# Nanobody variants against a relaxase

The target is a relaxase from unclassified Candidatus Epulonipiscium, possibly a single domain of it.

Target sequence: MENQIKQLTELQTQLRIYGRTKEIYVTFSKARNKDKFIRENYGAEGQVMLHETSKKYLNTYKKEHGSVPSSKEIKAILEGLQTNKAIKYEEYKNIKAERDEITRLHVNLQKIISPPNKQQTRTDVHEK

Starting nanobody, numbered sequentially along the chain: EVQLVESGGGLVQAGGSLRLSCVASGIDISTAWLAWYRQPPGNERDWVATILGELAVYADSVKGRFTVSRDNAKNTLYLQMNSLEPEDTATYYCWDQYRNIWGQGTLVTVSS

Folding the sequences together gives this model.
């Protein structure tokens, strides 16, 4: 689940970069003197490189998965996964609290069952 | 007000290392589109590196030697420069592409 969220978040980032850099990439590709273009347009060289990097990522993703989801689809999937993670984390917290309570009751019961002395050992030092 | 302030420049021997800082105020660098440029003495500003999100890209001349990173808690962009060469001598600038805001620059001199 957490790896899936990380992968989809990276995909979302790559799609955003691809889209935001496409216009200057196309303009650069059509320029007659590309060296002059980058000298006259701060940011062009970095954006062209970002576009090529994101394009390679998305082509690899499409090859491995068949298609690239839209930004809206990715956002919806991420919201669902993050909601499920929050629900499972609350379930974990409740289970842990119940386990800790049962452990405490078990220790207390052993003190009652073996009152004179002990056979027992100790209280938990765990907290949190 | 939005400001970018570079620091960490200085004199270093060839083969040495230096880390530049760009402290931002008035913007959140975790979402900013930031770049490093450098201007050798008497020359135009050259692109060094760009970072957007977790993706960083580098000019061929610095690839493998320079690394961009950021510390969102300190709102600071870093440029780690290793294996420095005399041709890396320049004033280094931090640039916010969206706002077209430049820092004042920090001078790096690499002696042979």
């Amino acid at each position: 689940m957490e790896n899936q969220i990380k992968q989809l978040t990276e995909l979302q980032t790559q799609l955003r970069i691809y889209g935001r850099t496409k216009e200057i990439y196309v303009t650069f590709s059509k320029a007659r003197n590309k060296d002059k273009f980058i000298r006259e347009n701060y940011g062009a060289e970095g954006q062209v490189m970002l576009h090529e990097t994101s394009k390679k990522y998305l082509n690899t993703y499409k090859k491995e998965h068949g298609s690239v989801p839209s930004s809206k689809e990715i956002k919806a999937i991420l919201e669902g996964l993050q909601t499920n993670k929050a629900i499972k984390y609350e379930e974990y917290k409740n289970i842990k609290a119940e386990r800790d309570e049962i452990t405490r009751l078990h220790v207390n019961l052993q003190k009652i069952i073996s009152p004179p002395n002990k056979q027992q050992t100790r209280t938990d030092v765990h907290e949190k | 007000e939005v400001q970018l302030v570079e620091s960490g420049g200085g004199l270093v021997q060839a083969g040495g290392s230096l880390r530049l800082s760009c402290v931002a105020s008035g913007i959140d660098i975790s979402t900013a589109w930031l770049a490093w440029y450098r201007q050798p003495p008497g020359n135009e500003r050259d692109w060094v590196a760009t970072i957007l999100g977790e993706l960083a890209v580098y000019a061929d001349s610095v690839k493998g030697r320079f690394t961009v990173s950021r510390d969102n808690a300190k709102n600071t962009l870093y440029l780690q420069m290793n294996s420095l060469e005399p041709e890396d001598t320049a004033t280094y600038y931090c640039w916010d592409q969206y706002r077209n805001i430049w820092g004042q620059g920090t001078l790096v001199t690499v002696s042979s």

All structures and binding effects described here are computational predictions, not measurements.

## Variant 1

T50I + Y58R is expected to be a much weaker binder than the starting design, which is kept. In the binder's CDR2, T50 only grazes target G46 and L50, and Y58 grazes target M49. The variant cannot be placed reliably on the target. Such light contacts do not explain so large a drop.

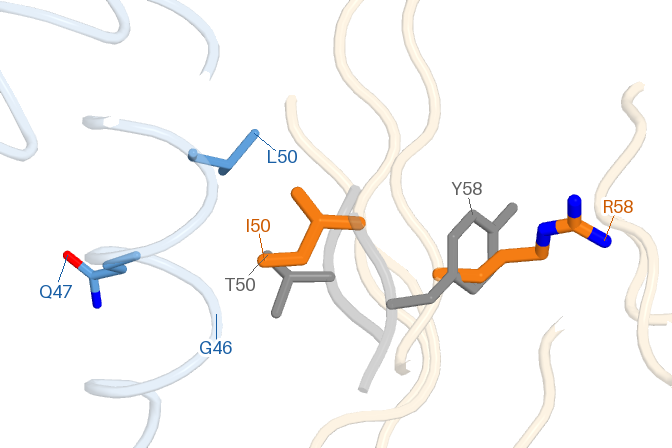
T50I + Y58R near target G46, Q47 and L50, with old side chains in gray, new ones in orange and target residues in blue. Throughout, dashed lines are the polar contacts of just the one model drawn; the text counts only contacts that most of the models share.

## Variant 2

L52F + Y98F performs about as well as the starting design in silico and is not adopted. In CDR2, phenylalanine takes over the leucine's hydrophobic contact with target I17. In CDR3, Y98 lies against target R20 and hydrogen-bonds to it, whereas F98, lacking the hydroxyl, makes no lasting contact. That interaction may be dispensable here, or the other substitution may offset its loss.

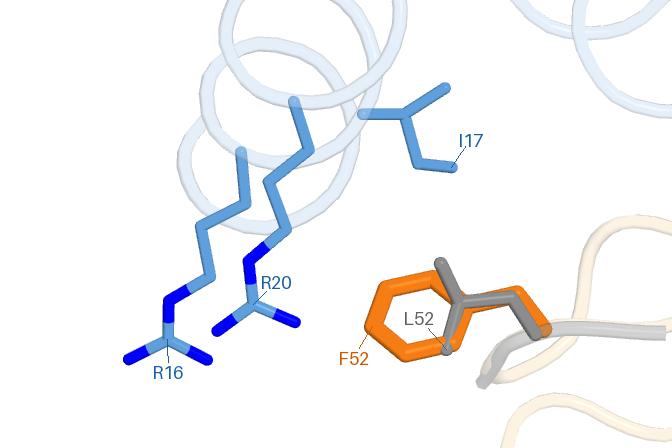
L52F beside target R16, I17 and R20.

## Variant 3

T50W + Y58Q + W95R + Q97I underperforms badly in silico and is discarded. Before the change, the binder's CDR3 rests W95 on the target's Y42–G43 loop and Q97 on target Q47; afterward, no dependable complex emerges. Putting a charge in place of the aromatic W95 could be costly, as could fitting tryptophan into binder position 50, but the effects cannot be separated.

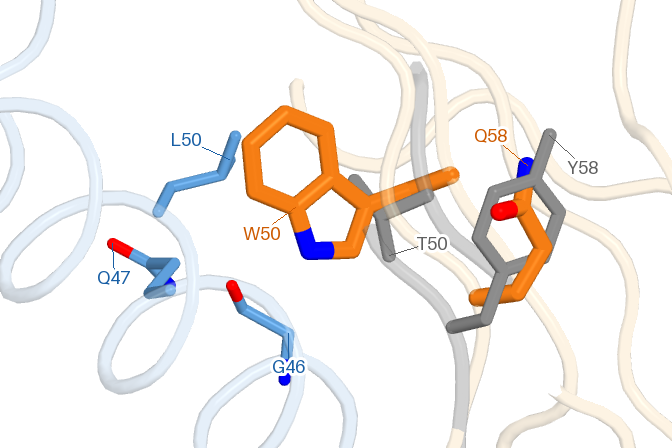
T50W + Y58Q near target G46, Q47 and L50, with the variant overlaid on the earlier pose.

## Variant 4

V57Y + W95L is expected to be a far weaker binder, so the starting design stays. Binder V57 fits against the hydrophobic M49 and L50 of a target helix, while W95 covers target Y42 and G43. The variant's position on the target is uncertain. Tyrosine may crowd the helix, or leucine may be a poor replacement for a flat ring.

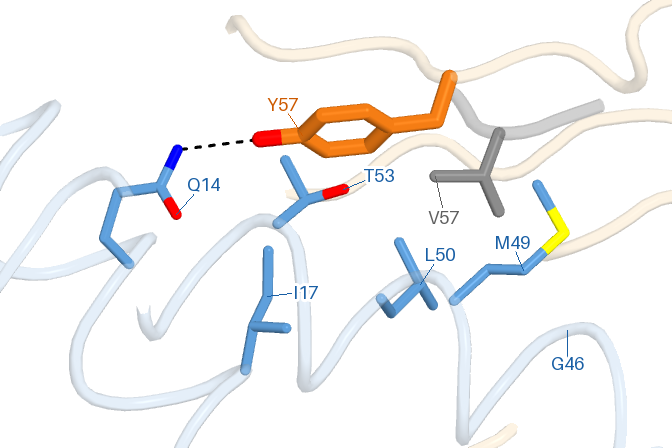
V57Y among target Q14, I17, G46, M49, L50 and T53.

## Variant 5

With L52G + L55I + Y58M + Q97S, the nanobody underperforms by a wide margin in silico, and the set is dropped. Both CDR2 leucines originally meet target I17, and L55 also reaches target L50 and T53. No trustworthy binding mode remains. Removing one side chain and reshaping the other plausibly erodes this hydrophobic patch, though the remaining substitutions may contribute.

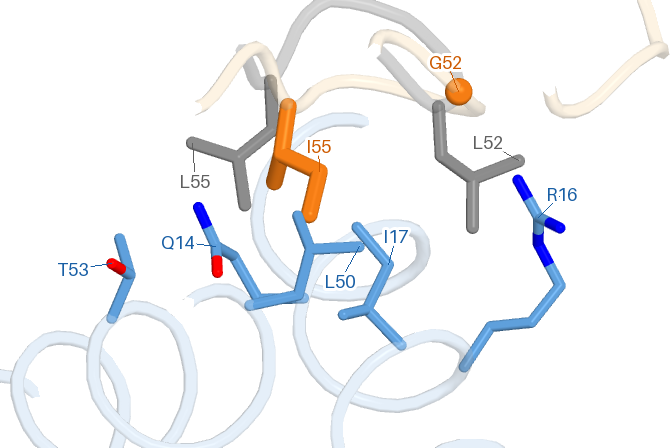
L55I + L52G near target Q14, R16, I17, L50 and T53, superimposed on the earlier pose.

## Variant 6

L55W + V57A + Y58F + Y98S is expected to bind about as well as the starting design, which remains in place. Binder W55 keeps target I17 but trades target L50 and T53 for E10. The small A57 still reaches target M49 and L50, and binder T50 settles against target G46. F58 has no steady partner, and S98 only brushes target R20. These gains and losses seem to balance.

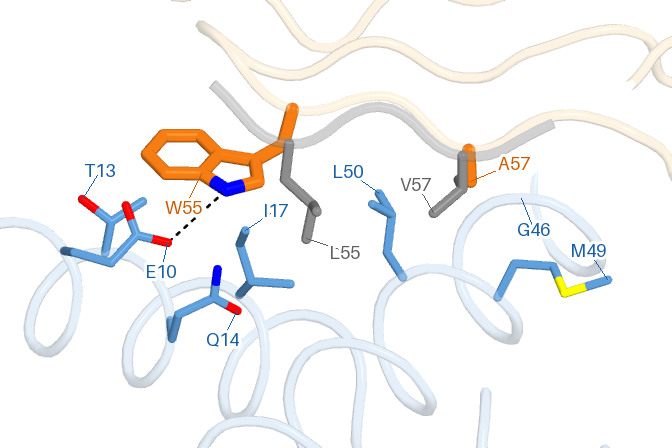
L55W + V57A with target E10, T13, Q14, I17, G46, M49 and L50.

## Variant 7

V57G + Y58F underperforms sharply in silico and is not carried forward. The variant has no well-defined pose. Because Y58F was tolerated in variant 6, suspicion falls on the glycine. Unlike valine or alanine, it offers no side chain to target M49 and L50, and it may also loosen the binder's backbone.

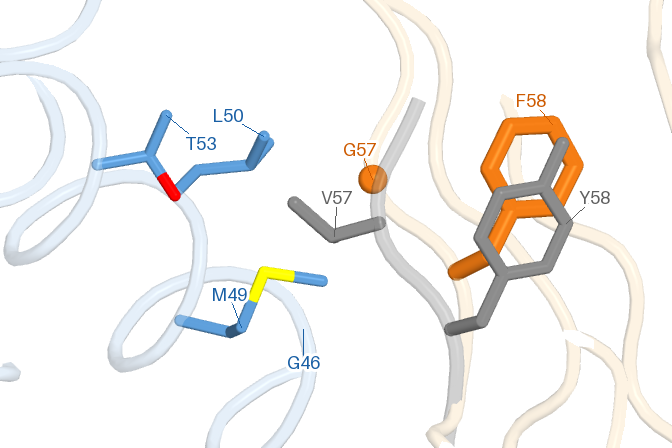
V57G + Y58F near target G46, M49, L50 and T53.

## Variant 8

G53N + A56P + Q97L + Y98R is expected to be a much weaker binder and is set aside. Binder G53 and A56 have no lasting target contacts to lose, but Q97 meets target Q47 and Y98 meets target R20. The variant cannot be docked with confidence. Arginine could repel target R20, and proline could distort CDR2, although neither is tested alone.

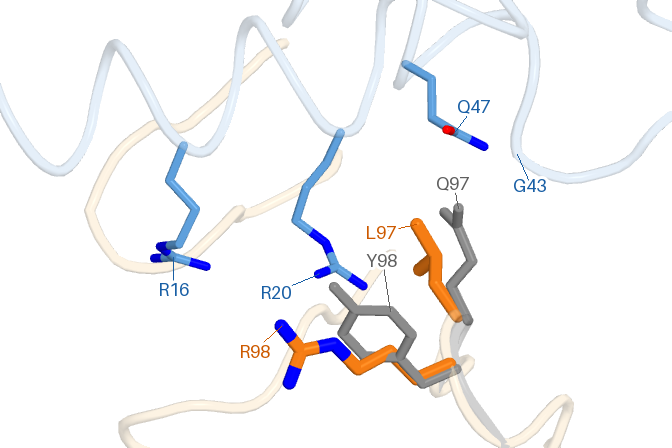
Y98R + Q97L near target R16, R20, G43 and Q47, overlaid on the earlier pose.

## Variant 9

L52K + W95Y comes out roughly level with the starting design in silico and does not replace it. Binder K52 still leans on target I17, presumably through its hydrocarbon stem, but brings a positive charge close to target R20. Y95 keeps target Y42 while giving up G43, which binder Q97 picks up. A smaller aromatic ring seems workable at position 95 in this setting.

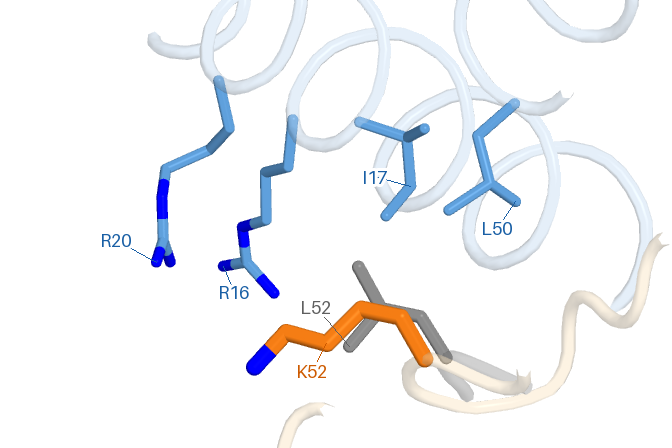
L52K beside target R16, I17, R20 and L50.

## Variant 10

W33F + Y58R outperforms the starting design in silico and becomes the best design so far. In CDR1, W33 spans target R20, T21, Q47 and L50, while the smaller F33 concentrates on Q47 and L50. Binder R58 skims target M49, just as tyrosine did.

Phenylalanine may sit more comfortably between the target's helices, but a loss of contacts does not itself explain the gain, and neither substitution is isolated. The result also suggests that Y58R alone was not the trouble in variant 1.

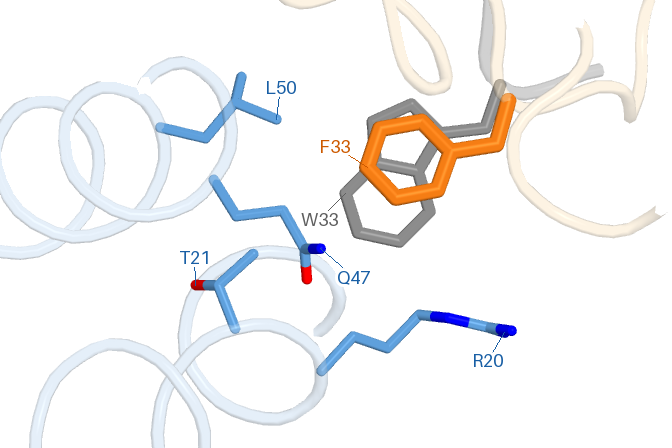
W33F among target R20, T21, Q47 and L50.

## Variant 11

A32E + L55V + R58Y + Q97H is expected to be a stronger binder than variant 10 and takes over as the best design so far. Where binder A32 had no steady contact, E32 forms a salt bridge with target R20. The shorter V55 keeps target I17 and exchanges target L50 and T53 for T13. H97 rests firmly on target G43 and Q47, which glutamine only brushed in variant 10. The restored Y58 still skims target M49.

Nearby, the backbone of binder T31 gains a hydrogen bond to target R20, while binder Y98 loses its own. F33 gives up target Q47 for R20 and T21. Charge pairing and a closer CDR3 fit may both help.

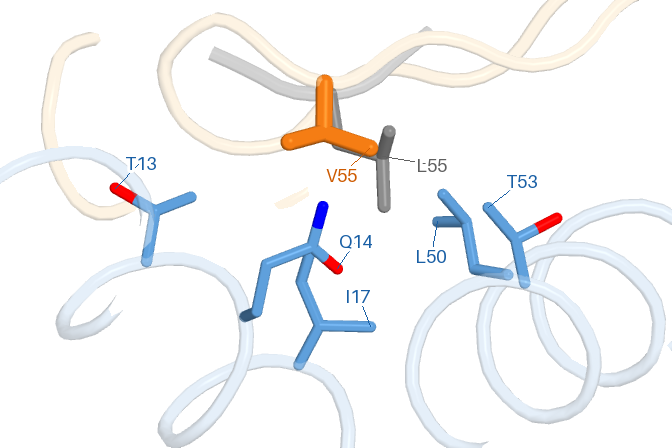
L55V near target T13, Q14, I17, L50 and T53.

## Variant 12

L52K + G53N outperforms variant 11 in silico, making it the best design so far. Binder L52 touched target R16 and I17, and K52 keeps only I17. N53 supplies a side chain that lies against target T13, which glycine hardly reached. Binder F33 regains target Q47, while the E32 salt bridge and T31 hydrogen bond to target R20 disappear.

That salt bridge therefore seems inessential. The closer contact with target T13 may help, but the credit belongs to the pair.

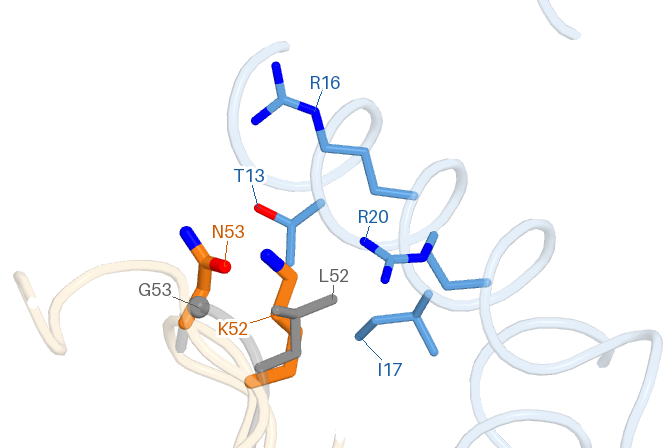
L52K + G53N beside target T13, R16, I17 and R20.

## Variant 13

I29L + F33W + V55L + Y98G is expected to be a far weaker binder than variant 12, which is retained. The nanobody moves to a different pose. Binder F33 sat among target I17, R20, Q47 and L50, whereas W33 meets target L8, P69 and I77 and hydrogen-bonds to E73. Binder position 55 leaves target I17 for I77, G80 and L81, and position 29 stays out of contact.

Y98 had hydrogen-bonded to target Q47 and the R20 backbone, while G98 merely grazes target H65. The new contacts apparently do not make up for the abandoned site.

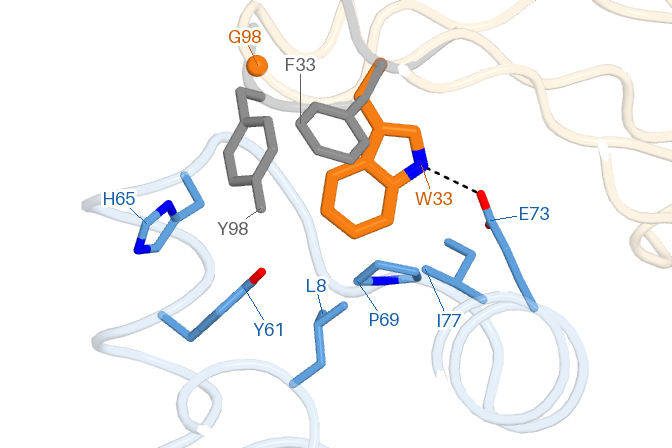
F33W + Y98G near target L8, Y61, H65, P69, E73 and I77, with the old binder overlaid on the new pose.

## Variant 14

N53H + H97S underperforms heavily in silico, leaving variant 12 as the best design so far. Binder N53 contacts target T13, and H97 both lies against target G43 and Q47 and hydrogen-bonds to Q47. No reliable pose survives the change. Serine is probably too short to do both of the histidine's jobs, though a ring at binder position 53 might also fit poorly.

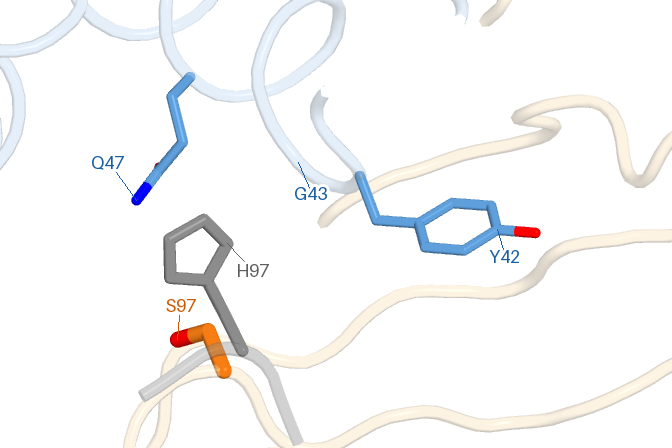
H97S near target Y42, G43 and Q47, superimposed on the earlier pose.

## Variant 15

V55L + Y98R is expected to be a much weaker binder and is not kept. Binder V55 meets target I17 and Y98 bridges target R20 and Q47, but the variant's placement is unresolved. Leucine served at position 55 in earlier designs, so arginine is the likelier culprit. As in variant 8, it would bring a positive charge toward target R20.

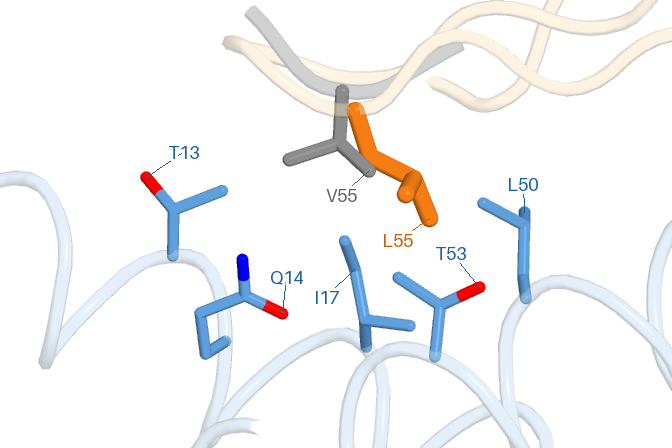
V55L near target T13, Q14, I17, L50 and T53, overlaid on the earlier pose.

## Variant 16

F33I + T50S greatly underperforms variant 12 in silico and is dropped. Binder I33 only brushes target R20, T21 and L50, where phenylalanine sat snugly. S50 grazes target G46 and L50, much as threonine did. Binder N53 gains a hydrogen bond to target T13, but H97 loses target G43, and K52 comes near the like charge of target R20. The contacts suggest that a branched side chain cannot fill the ring's space.

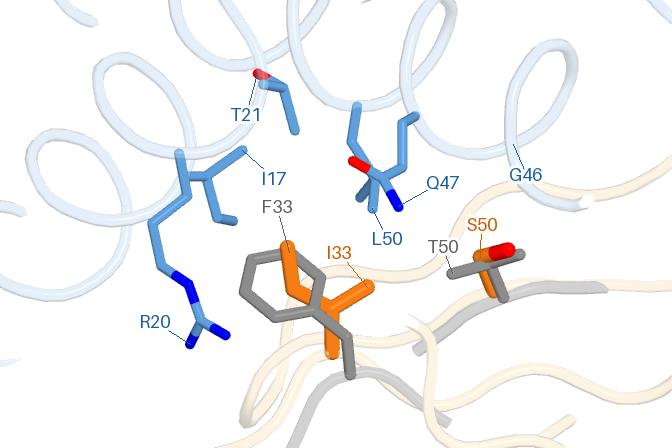
F33I + T50S with target I17, R20, T21, G46, Q47 and L50.

## Variant 17

F33Q + V55S is expected to be a far weaker binder, so variant 12 stands. Both original binder residues cover target I17, and F33 also reaches target R20, Q47 and L50. With polar replacements, no convincing complex forms, plausibly because the target's hydrophobic surface loses its nonpolar partners.

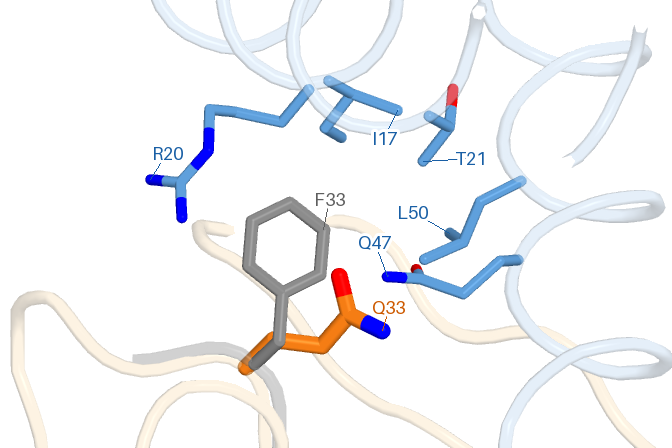
F33Q among target I17, R20, T21, Q47 and L50, superimposed on the earlier pose.

## Variant 18

F33S + V57S + W95Y + Y98P underperforms severely in silico and is discarded. The substitutions remove the binder's rings beside target R20 and Q47, put a polar group against target M49 and L50, and shrink the ring over target Y42. The pose is undetermined. W95Y was tolerated in variant 9, which points toward the other substitutions without singling one out.

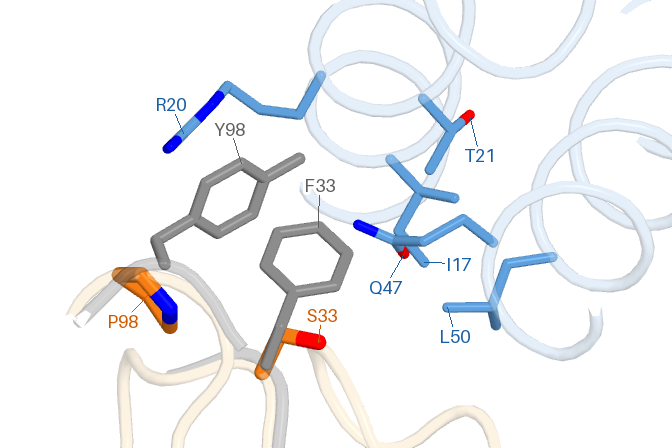
F33S + Y98P near target I17, R20, T21, Q47 and L50, overlaid on the earlier pose.

## The final design

Variant 12 is the best overall, with a confidently modelled interface, and is expected to be a much stronger binder than the starting nanobody. It carries A32E + W33F + L52K + G53N + L55V + Q97H.

Final sequence: EVQLVESGGGLVQAGGSLRLSCVASGIDISTEFLAWYRQPPGNERDWVATIKNEVAVYADSVKGRFTVSRDNAKNTLYLQMNSLEPEDTATYYCWDHYRNIWGQGTLVTVSS

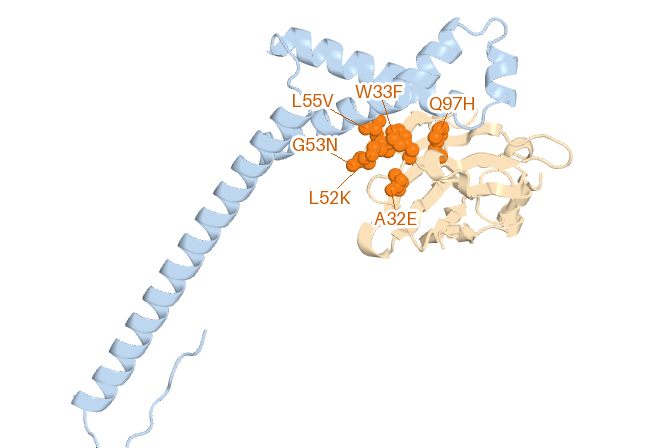
The whole final complex, with the target in pale blue, the binder in pale orange and side chains that differ from the start as orange spheres.

## What this target wants from a binder

The predictions favor an aromatic ring at binder position 33, with phenylalanine meeting target I17, R20, Q47 and L50. They also favor aromatic cover for the target's Y42–G43 loop, supplied by binder W95 with framework Y37 and W102 and supported by R45. Binder Y37 hydrogen-bonds to the target's G43 backbone, and binder W47 lies along target E45, G46 and M49.

In CDR2, the favored side chains offer nonpolar surface: the stem of K52 and V55 for target I17, and a compact residue such as V57 for target M49 and L50. Binder N53 adds contact with target T13. In CDR3, H97 and Y98 combine rings with hydrogen bonding around target Q47 and R20.

The predictions disfavor variants with non-aromatic residues at binder positions 33 or 95, glycine or tyrosine at 57, serine at 97, arginine at 98, or a replacement for binder T50. Because every substitution was made alongside others, these preferences are inferences from combinations.